# Mutations in a minibinder against a clostridial peptidase M14 protein

The target was a peptidase M14 domain-containing protein from Clostridia.

Target sequence: MQFPAEWERAREIKYAQGFTTPAPRDFVGYGPLTEPESLAVYNFTLQHNFRLIIAFHSQGEVIYWQFQNYNPPNSLFIGRQFANVSGYSLEPTPYDSSFAGYKDWFIQNYNRPGYTVEVGLGTNPLPVTQFRKIYEDNLGILVLGAIL

Starting binder sequence: DEARRAYEEYKRAFEEFVDDRFDEVMDRLDEILEDDPDLPINVAVLIPFVGPGPNGEPIRFIRLVRIPGPNDN

Backbone model:
């Protein structure tokens, strides 16, 4: 899913890494919002003026909270609470992965907290046997995200 | 076959995982809102997992969930 947060830069990085043809991962697509799912999320977000968004991806048990030089109010504080309640690590987003994500666009466009939470461990697709632990690890993140 | 069975099992597990999770979240928030009814809330949660497709290819399973505040429509 690709959003309009420096999508051309994301394409350049992934092309240099050899991801140049359609795939479920690492292919950036042919433009931002070209997938129906990305466009639906984009339009839904425009309609609801969210205080905060969370995107749950897999895997790594890590929380990414930052986009470039943006520092939304309370973003680091809230991210620390997410890490404490889940046991996941809180990390700055790696530069090579810091473009065109849902949180990247949300942070850039609204200057509000947005997070990518990488759940589970191992190799994607994660086995369904991990879903119980993922559920337990992330319940606190969802409740805190709603109230903080 | 095996590919279709894996797809159906993953789809069921994913849908149950999302539904059960948000039922629990809403129960917890209802309790919190009793003591603090003016919390704005209004957050979005996107869940784009990759799982096995019906022909064995990787596909996306996606849920987008809004947690509305007490004064939201």

All structures and binding outcomes described here came from computational prediction, and none was measured.

## Ala13→Met/Pro40→Trp

In the starting binder, the first template, helical Ala13 lay against target Val128 and Phe131, and loop residue Pro40 against target Arg51. The predicted effect of enlarging both was strongly negative. The mutant could not be placed reliably on the target. Either side chain may have been too bulky, but their effects could not be separated.

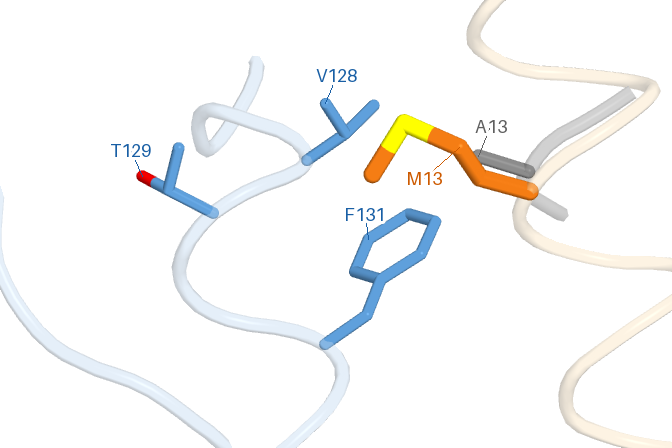
Ala13→Met, overlaid on the template's pose near target Val128, Thr129 and Phe131, with the old side chain gray, the new one orange and target residues blue. Each close-up shows one of several predicted models, with close polar atoms joined by dashes; the description keeps to bonds found in a majority of the models.

## Met26→Arg

Met26, in the binder's helix, had no consistent contact with the target. With arginine there, the modelled interface was essentially unchanged, and the template stayed. Arginine made no lasting contact either, which probably explains why the charge was tolerated.

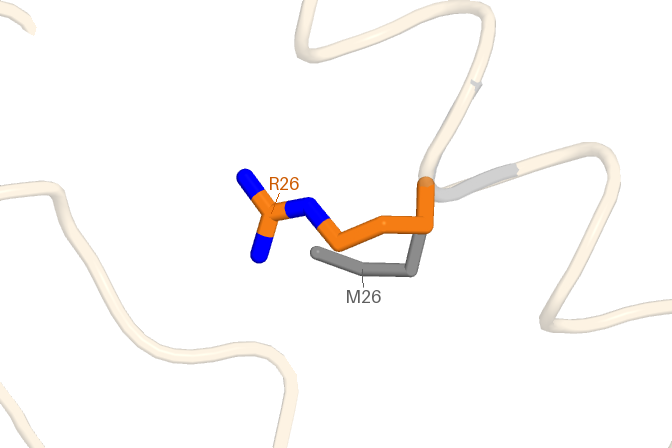
Met26→Arg, with no target residue near enough to be drawn.

## Pro48→Val

Pro48, in the binder's first strand, rested against target His57. Valine was computed to be favorable, and this mutant became the template.

Val48 kept the His57 contact and added a backbone hydrogen bond to target Phe56. Proline lacks an amide hydrogen, so replacing it probably let the binder pair further along the target's strand. Helix contacts also shifted, with binder Glu24 gaining a hydrogen bond to target Tyr135.

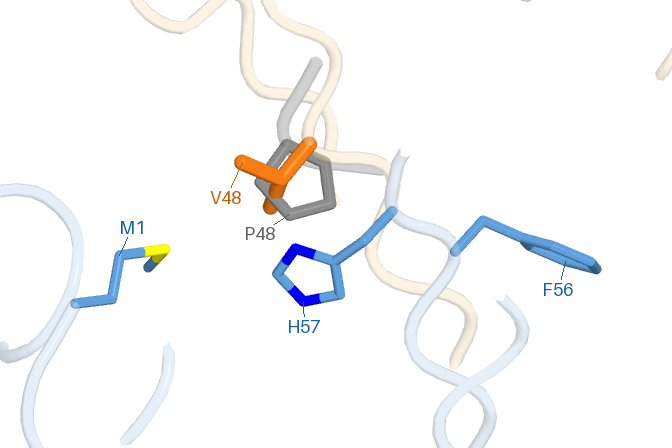
Pro48→Val beside target Met1, Phe56 and His57.

## Leu29→Glu

Leu29 of the binder's helix packed against target Val143 and Ala146. The glutamate mutant was much less likely to bind, by the model, and was discarded. Glu29 held neither contact, and binder Glu24 lost its hold on target Tyr135. A carboxylate is costly to bury and presumably suited this nonpolar patch poorly.

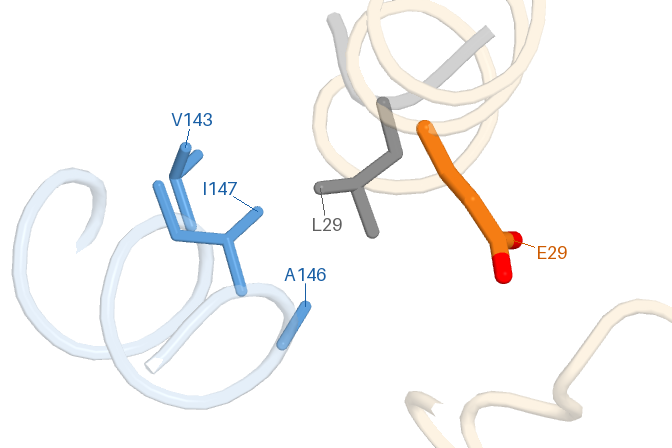
Leu29→Glu near target Val143, Ala146 and Ile147.

## Ala44→Gly/Arg66→Gly

Binder Ala44 touched target Phe50 and Ile53 and formed backbone hydrogen bonds with Leu52 and Ile54. Arg66, on the binder's second strand, lay across target Phe44, His48 and Phe50. The modelled interface deteriorated with the two glycines, so neither was kept.

Gly44 preserved the hydrogen bonds but lost the packing, while Gly66 only grazed the phenylalanines. Lost surface and a more flexible backbone could have mattered at either site.

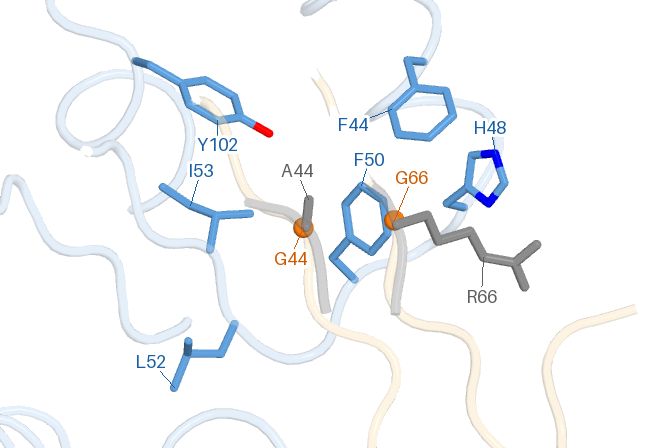
Ala44→Gly/Arg66→Gly with target Phe44, His48, Phe50, Leu52 and Ile53.

## Val45→Leu

On the binder's first strand, Val45 contacted target Phe56 and Leu142. Leucine was computed to be highly unfavorable and was rejected.

Leu45 kept both partners and reached target Ile54, but binder Phe22 lost target Leu142. The longer side chain may have crowded the space between the binder's strand and helix, and leucine also favors strands less than β-branched valine does.

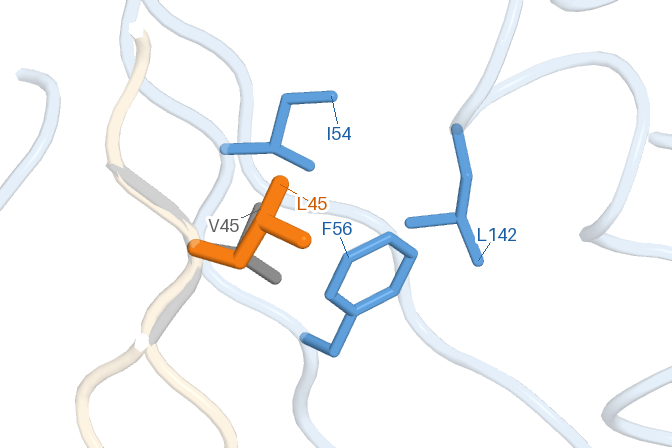
Val45→Leu among target Ile54, Phe56 and Leu142.

## Leu64→Lys

Leu64, on the binder's second strand, covered target Val41 and Phe44. The predicted effect of lysine was about neutral, and leucine stayed. Lys64 touched the same residues and also target Ala40. Its methylene groups could plausibly stand in for leucine while its charged tip remained in water.

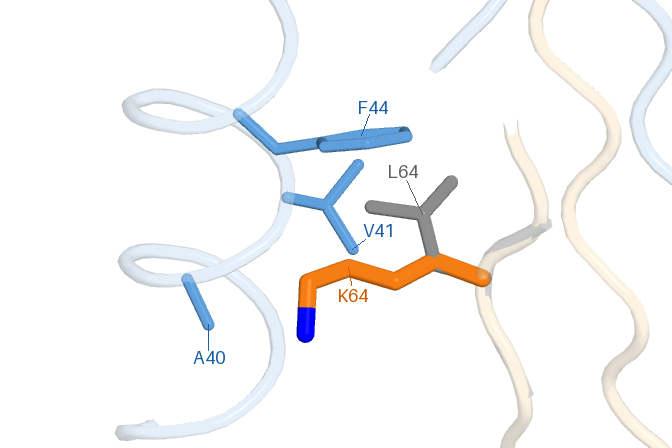
Leu64→Lys against target Ala40, Val41 and Phe44.

## Arg66→Ala

This mutation shortened only binder Arg66, which spanned target Phe44, His48 and Phe50. By the model, the mutant was less likely to bind, and it was set aside. Ala66 still met both phenylalanines but no longer reached His48, suggesting that arginine's long reach was useful here.

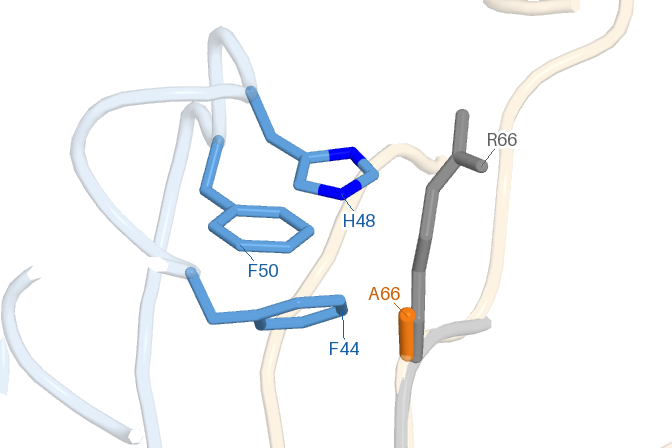
Arg66→Ala facing target Phe44, His48 and Phe50.

## Leu29→Trp

Binder Leu29, the partner of target Val143 and Ala146, was next replaced by a large aromatic residue. The modelled interface deteriorated sharply, and the template was retained.

Trp29 touched only Ala146, and binder Ile41 lost its backbone hydrogen bond to target Arg51. Taken with the glutamate mutant, this suggested that the site needed both nonpolar character and moderate size.

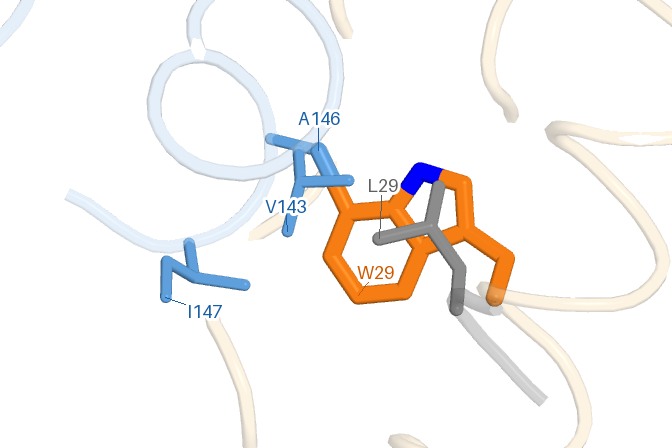
Leu29→Trp near target Val143, Ala146 and Ile147.

## Pro40→Gly

Pro40 sat just before the binder's first strand, against target Arg51. Glycine was computed to be unfavorable and was not adopted. Gly40 had no stable target contact, and binder Val43 lost target Ala146. The proline ring probably supplied both a packing surface and stiffness in the loop.

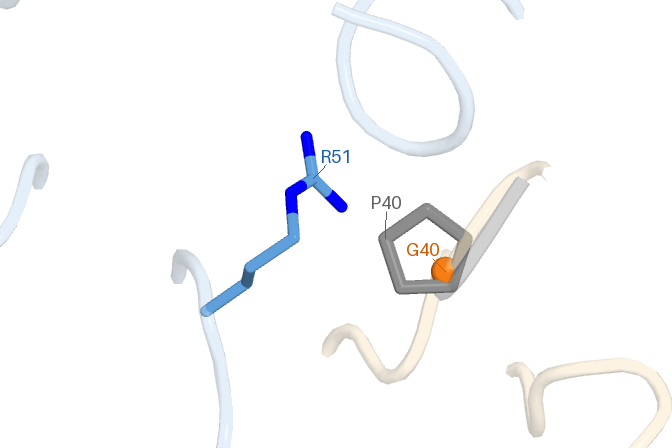
Pro40→Gly beside target Arg51.

## Val50→Leu/Arg66→Gly

Binder Val50 touched the target loop at Asn124 and Pro125, while binder Arg66 contacted target Phe44, His48 and Phe50. The pair had a negative predicted effect and was dropped.

Leu50 retained only Asn124, and Gly66 merely brushed the phenylalanines. Since shortening Arg66 alone had been unfavorable, the glycine might account for the result, leaving leucine's own effect unknown.

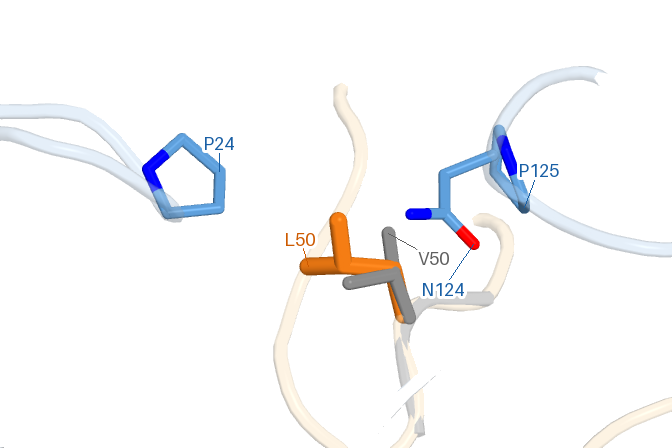
Val50→Leu with target Pro24, Asn124 and Pro125.

## Leu46→Phe/Arg66→Leu

Binder Leu46 packed against target Met1, Ala55 and Tyr102, and its backbone hydrogen-bonded to Ile54 and Phe56. It was mutated together with Arg66, the partner of target Phe44, His48 and Phe50. The model made this mutant far less likely to bind, and the template stood.

Phe46 kept the backbone bonds but traded target Met1 for Phe3 and Val41. Leu66 missed target His48, and binder Asn42 lost its hydrogen bond to target Asn49. The aromatic ring may have strained the fit, although neither mutation was tested alone.

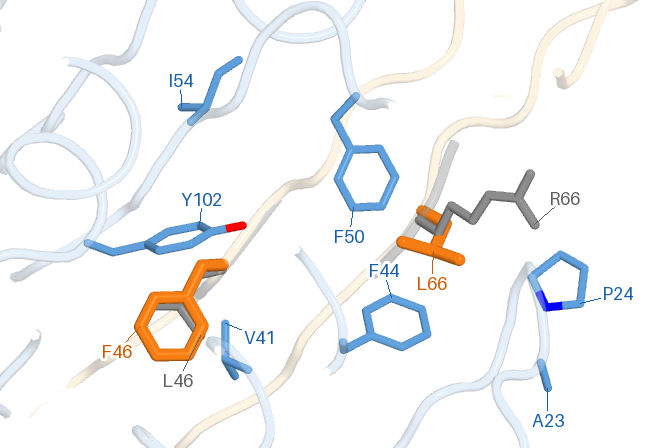
Leu46→Phe/Arg66→Leu with target residues including Val41, Phe44, Phe50, Ile54 and Tyr102.

## Ile41→Trp/Arg66→Ser

Ile41, in the binder's loop, touched target Ala146 and made a backbone hydrogen bond to target Arg51. Binder Arg66 again started against target Phe44, His48 and Phe50. Together the mutations were computed to be unfavorable, and neither was carried forward.

Trp41 kept the Arg51 bond and exchanged packing on Ala146 for a backbone hydrogen bond. Ser66 fell short of His48, like the other replacements there, so tryptophan was not necessarily responsible.

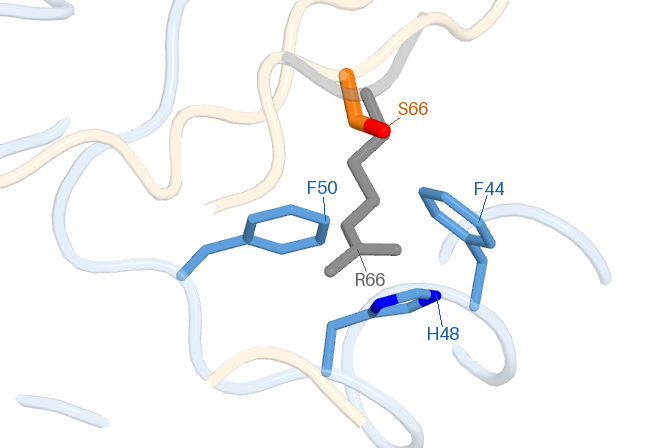
Arg66→Ser facing target Phe44, His48 and Phe50.

## Phe49→Val

Phe49 extended from the binder's first strand to target His57, Val119 and Phe131. With valine the modelled interface deteriorated, so phenylalanine remained. Val49 lost these partners and made only glancing contact with target Ser58 and Leu126. It was probably too short to fill the largely hydrophobic pocket.

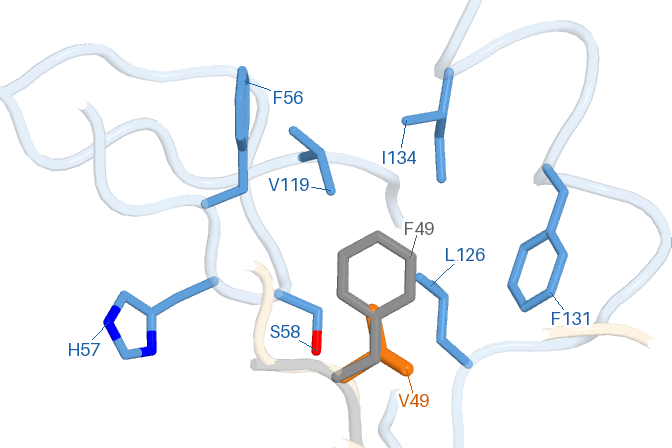
Phe49→Val amid target His57, Ser58, Val119, Leu126 and Phe131.

## Phe17→Gln/Leu39→Phe

Phe17 of the binder's helix packed against target Phe131 and Tyr135, and loop residue Leu39 against target Ile147. The predicted effect was negative, and the template was kept.

Gln17 touched only Phe131. Phe39 still met Ile147, but its neighbor Pro40 lost target Arg51. Either the loss of aromatic packing or a disturbed loop could have been the cause.

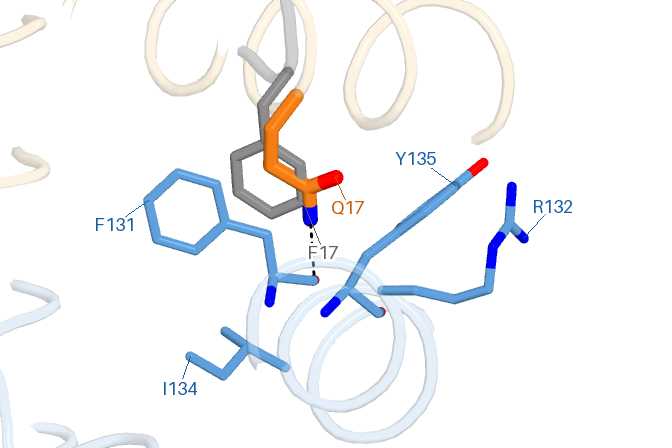
Phe17→Gln near target Phe131, Arg132, Ile134 and Tyr135.

## Arg21→Leu/Val50→Pro

Arg21, in the binder's helix, leaned on target Tyr135, and Val50, in its first strand, on target Asn124 and Pro125. The modelled interface improved, and this mutant became the template.

Leu21 contacted target Tyr135, Leu139 and Leu142, while Pro50 kept only Asn124. Binder Glu24 lost its hydrogen bond to Tyr135 but gained packing on Leu139. Leucine plausibly suited this nonpolar helix face better than a charged residue, and proline may have stiffened the backbone, but the credit could not be divided.

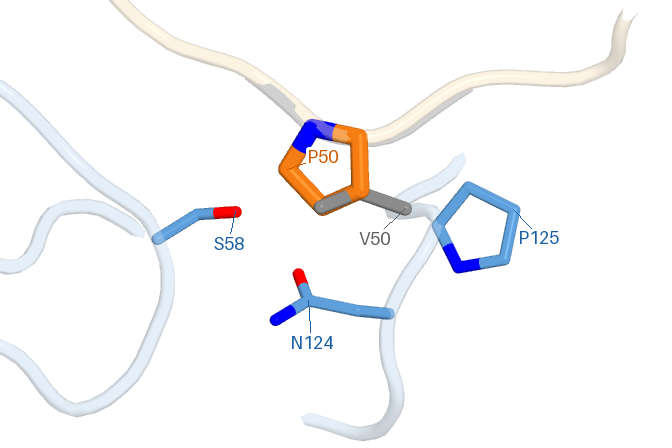
Val50→Pro beside target Ser58, Asn124 and Pro125.

## The final design

The best design carried Arg21→Leu/Pro48→Val/Val50→Pro. It was far more likely to bind than the starting design, by the model, and its interface was predicted with confidence.

Final binder sequence: DEARRAYEEYKRAFEEFVDDLFDEVMDRLDEILEDDPDLPINVAVLIVFPGPGPNGEPIRFIRLVRIPGPNDN

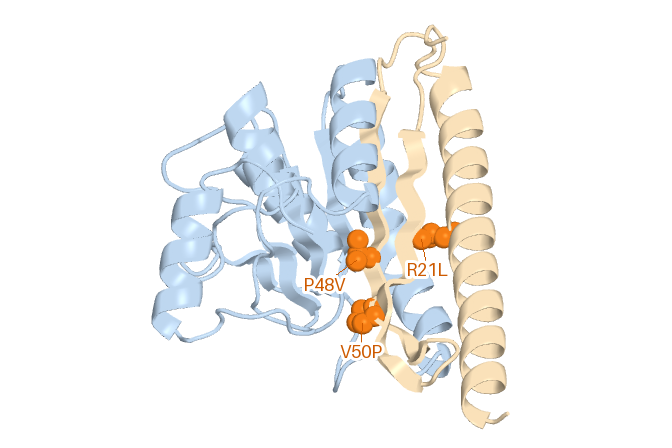
The final complex, with the target pale blue, the binder pale orange and the mutated side chains as orange spheres.

## What the predictions favored

The predictions favored a binder strand paired with the target backbone from Arg51 to Phe56, through binder positions 42, 44, 46 and 48. At 48, valine, with its available amide hydrogen, was preferred to proline. Side chains along this strand appeared to need matching sizes: compact valine at 45, and a large aromatic at 49 to reach target Val119 and Phe131. Ala44 and Leu46 were retained, but had been changed only in pairs.

The binder's helix covered the target surface from Val128 to Ile147 with mostly nonpolar residues. Leucine was strongly favored at 29, near target Ala146. Phe17 and Leu21 also packed along this surface, though the evidence for them came from double mutants. Elsewhere, the model preferred Pro40 against target Arg51 and the long Arg66 side chain reaching target His48.

The changes to avoid, by these predictions, were negative charge or great bulk at binder position 29, leucine at 45, glycine at 40, and shorter side chains at 49 or 66. Positive charge was tolerated at 26 and 64, without a predicted gain.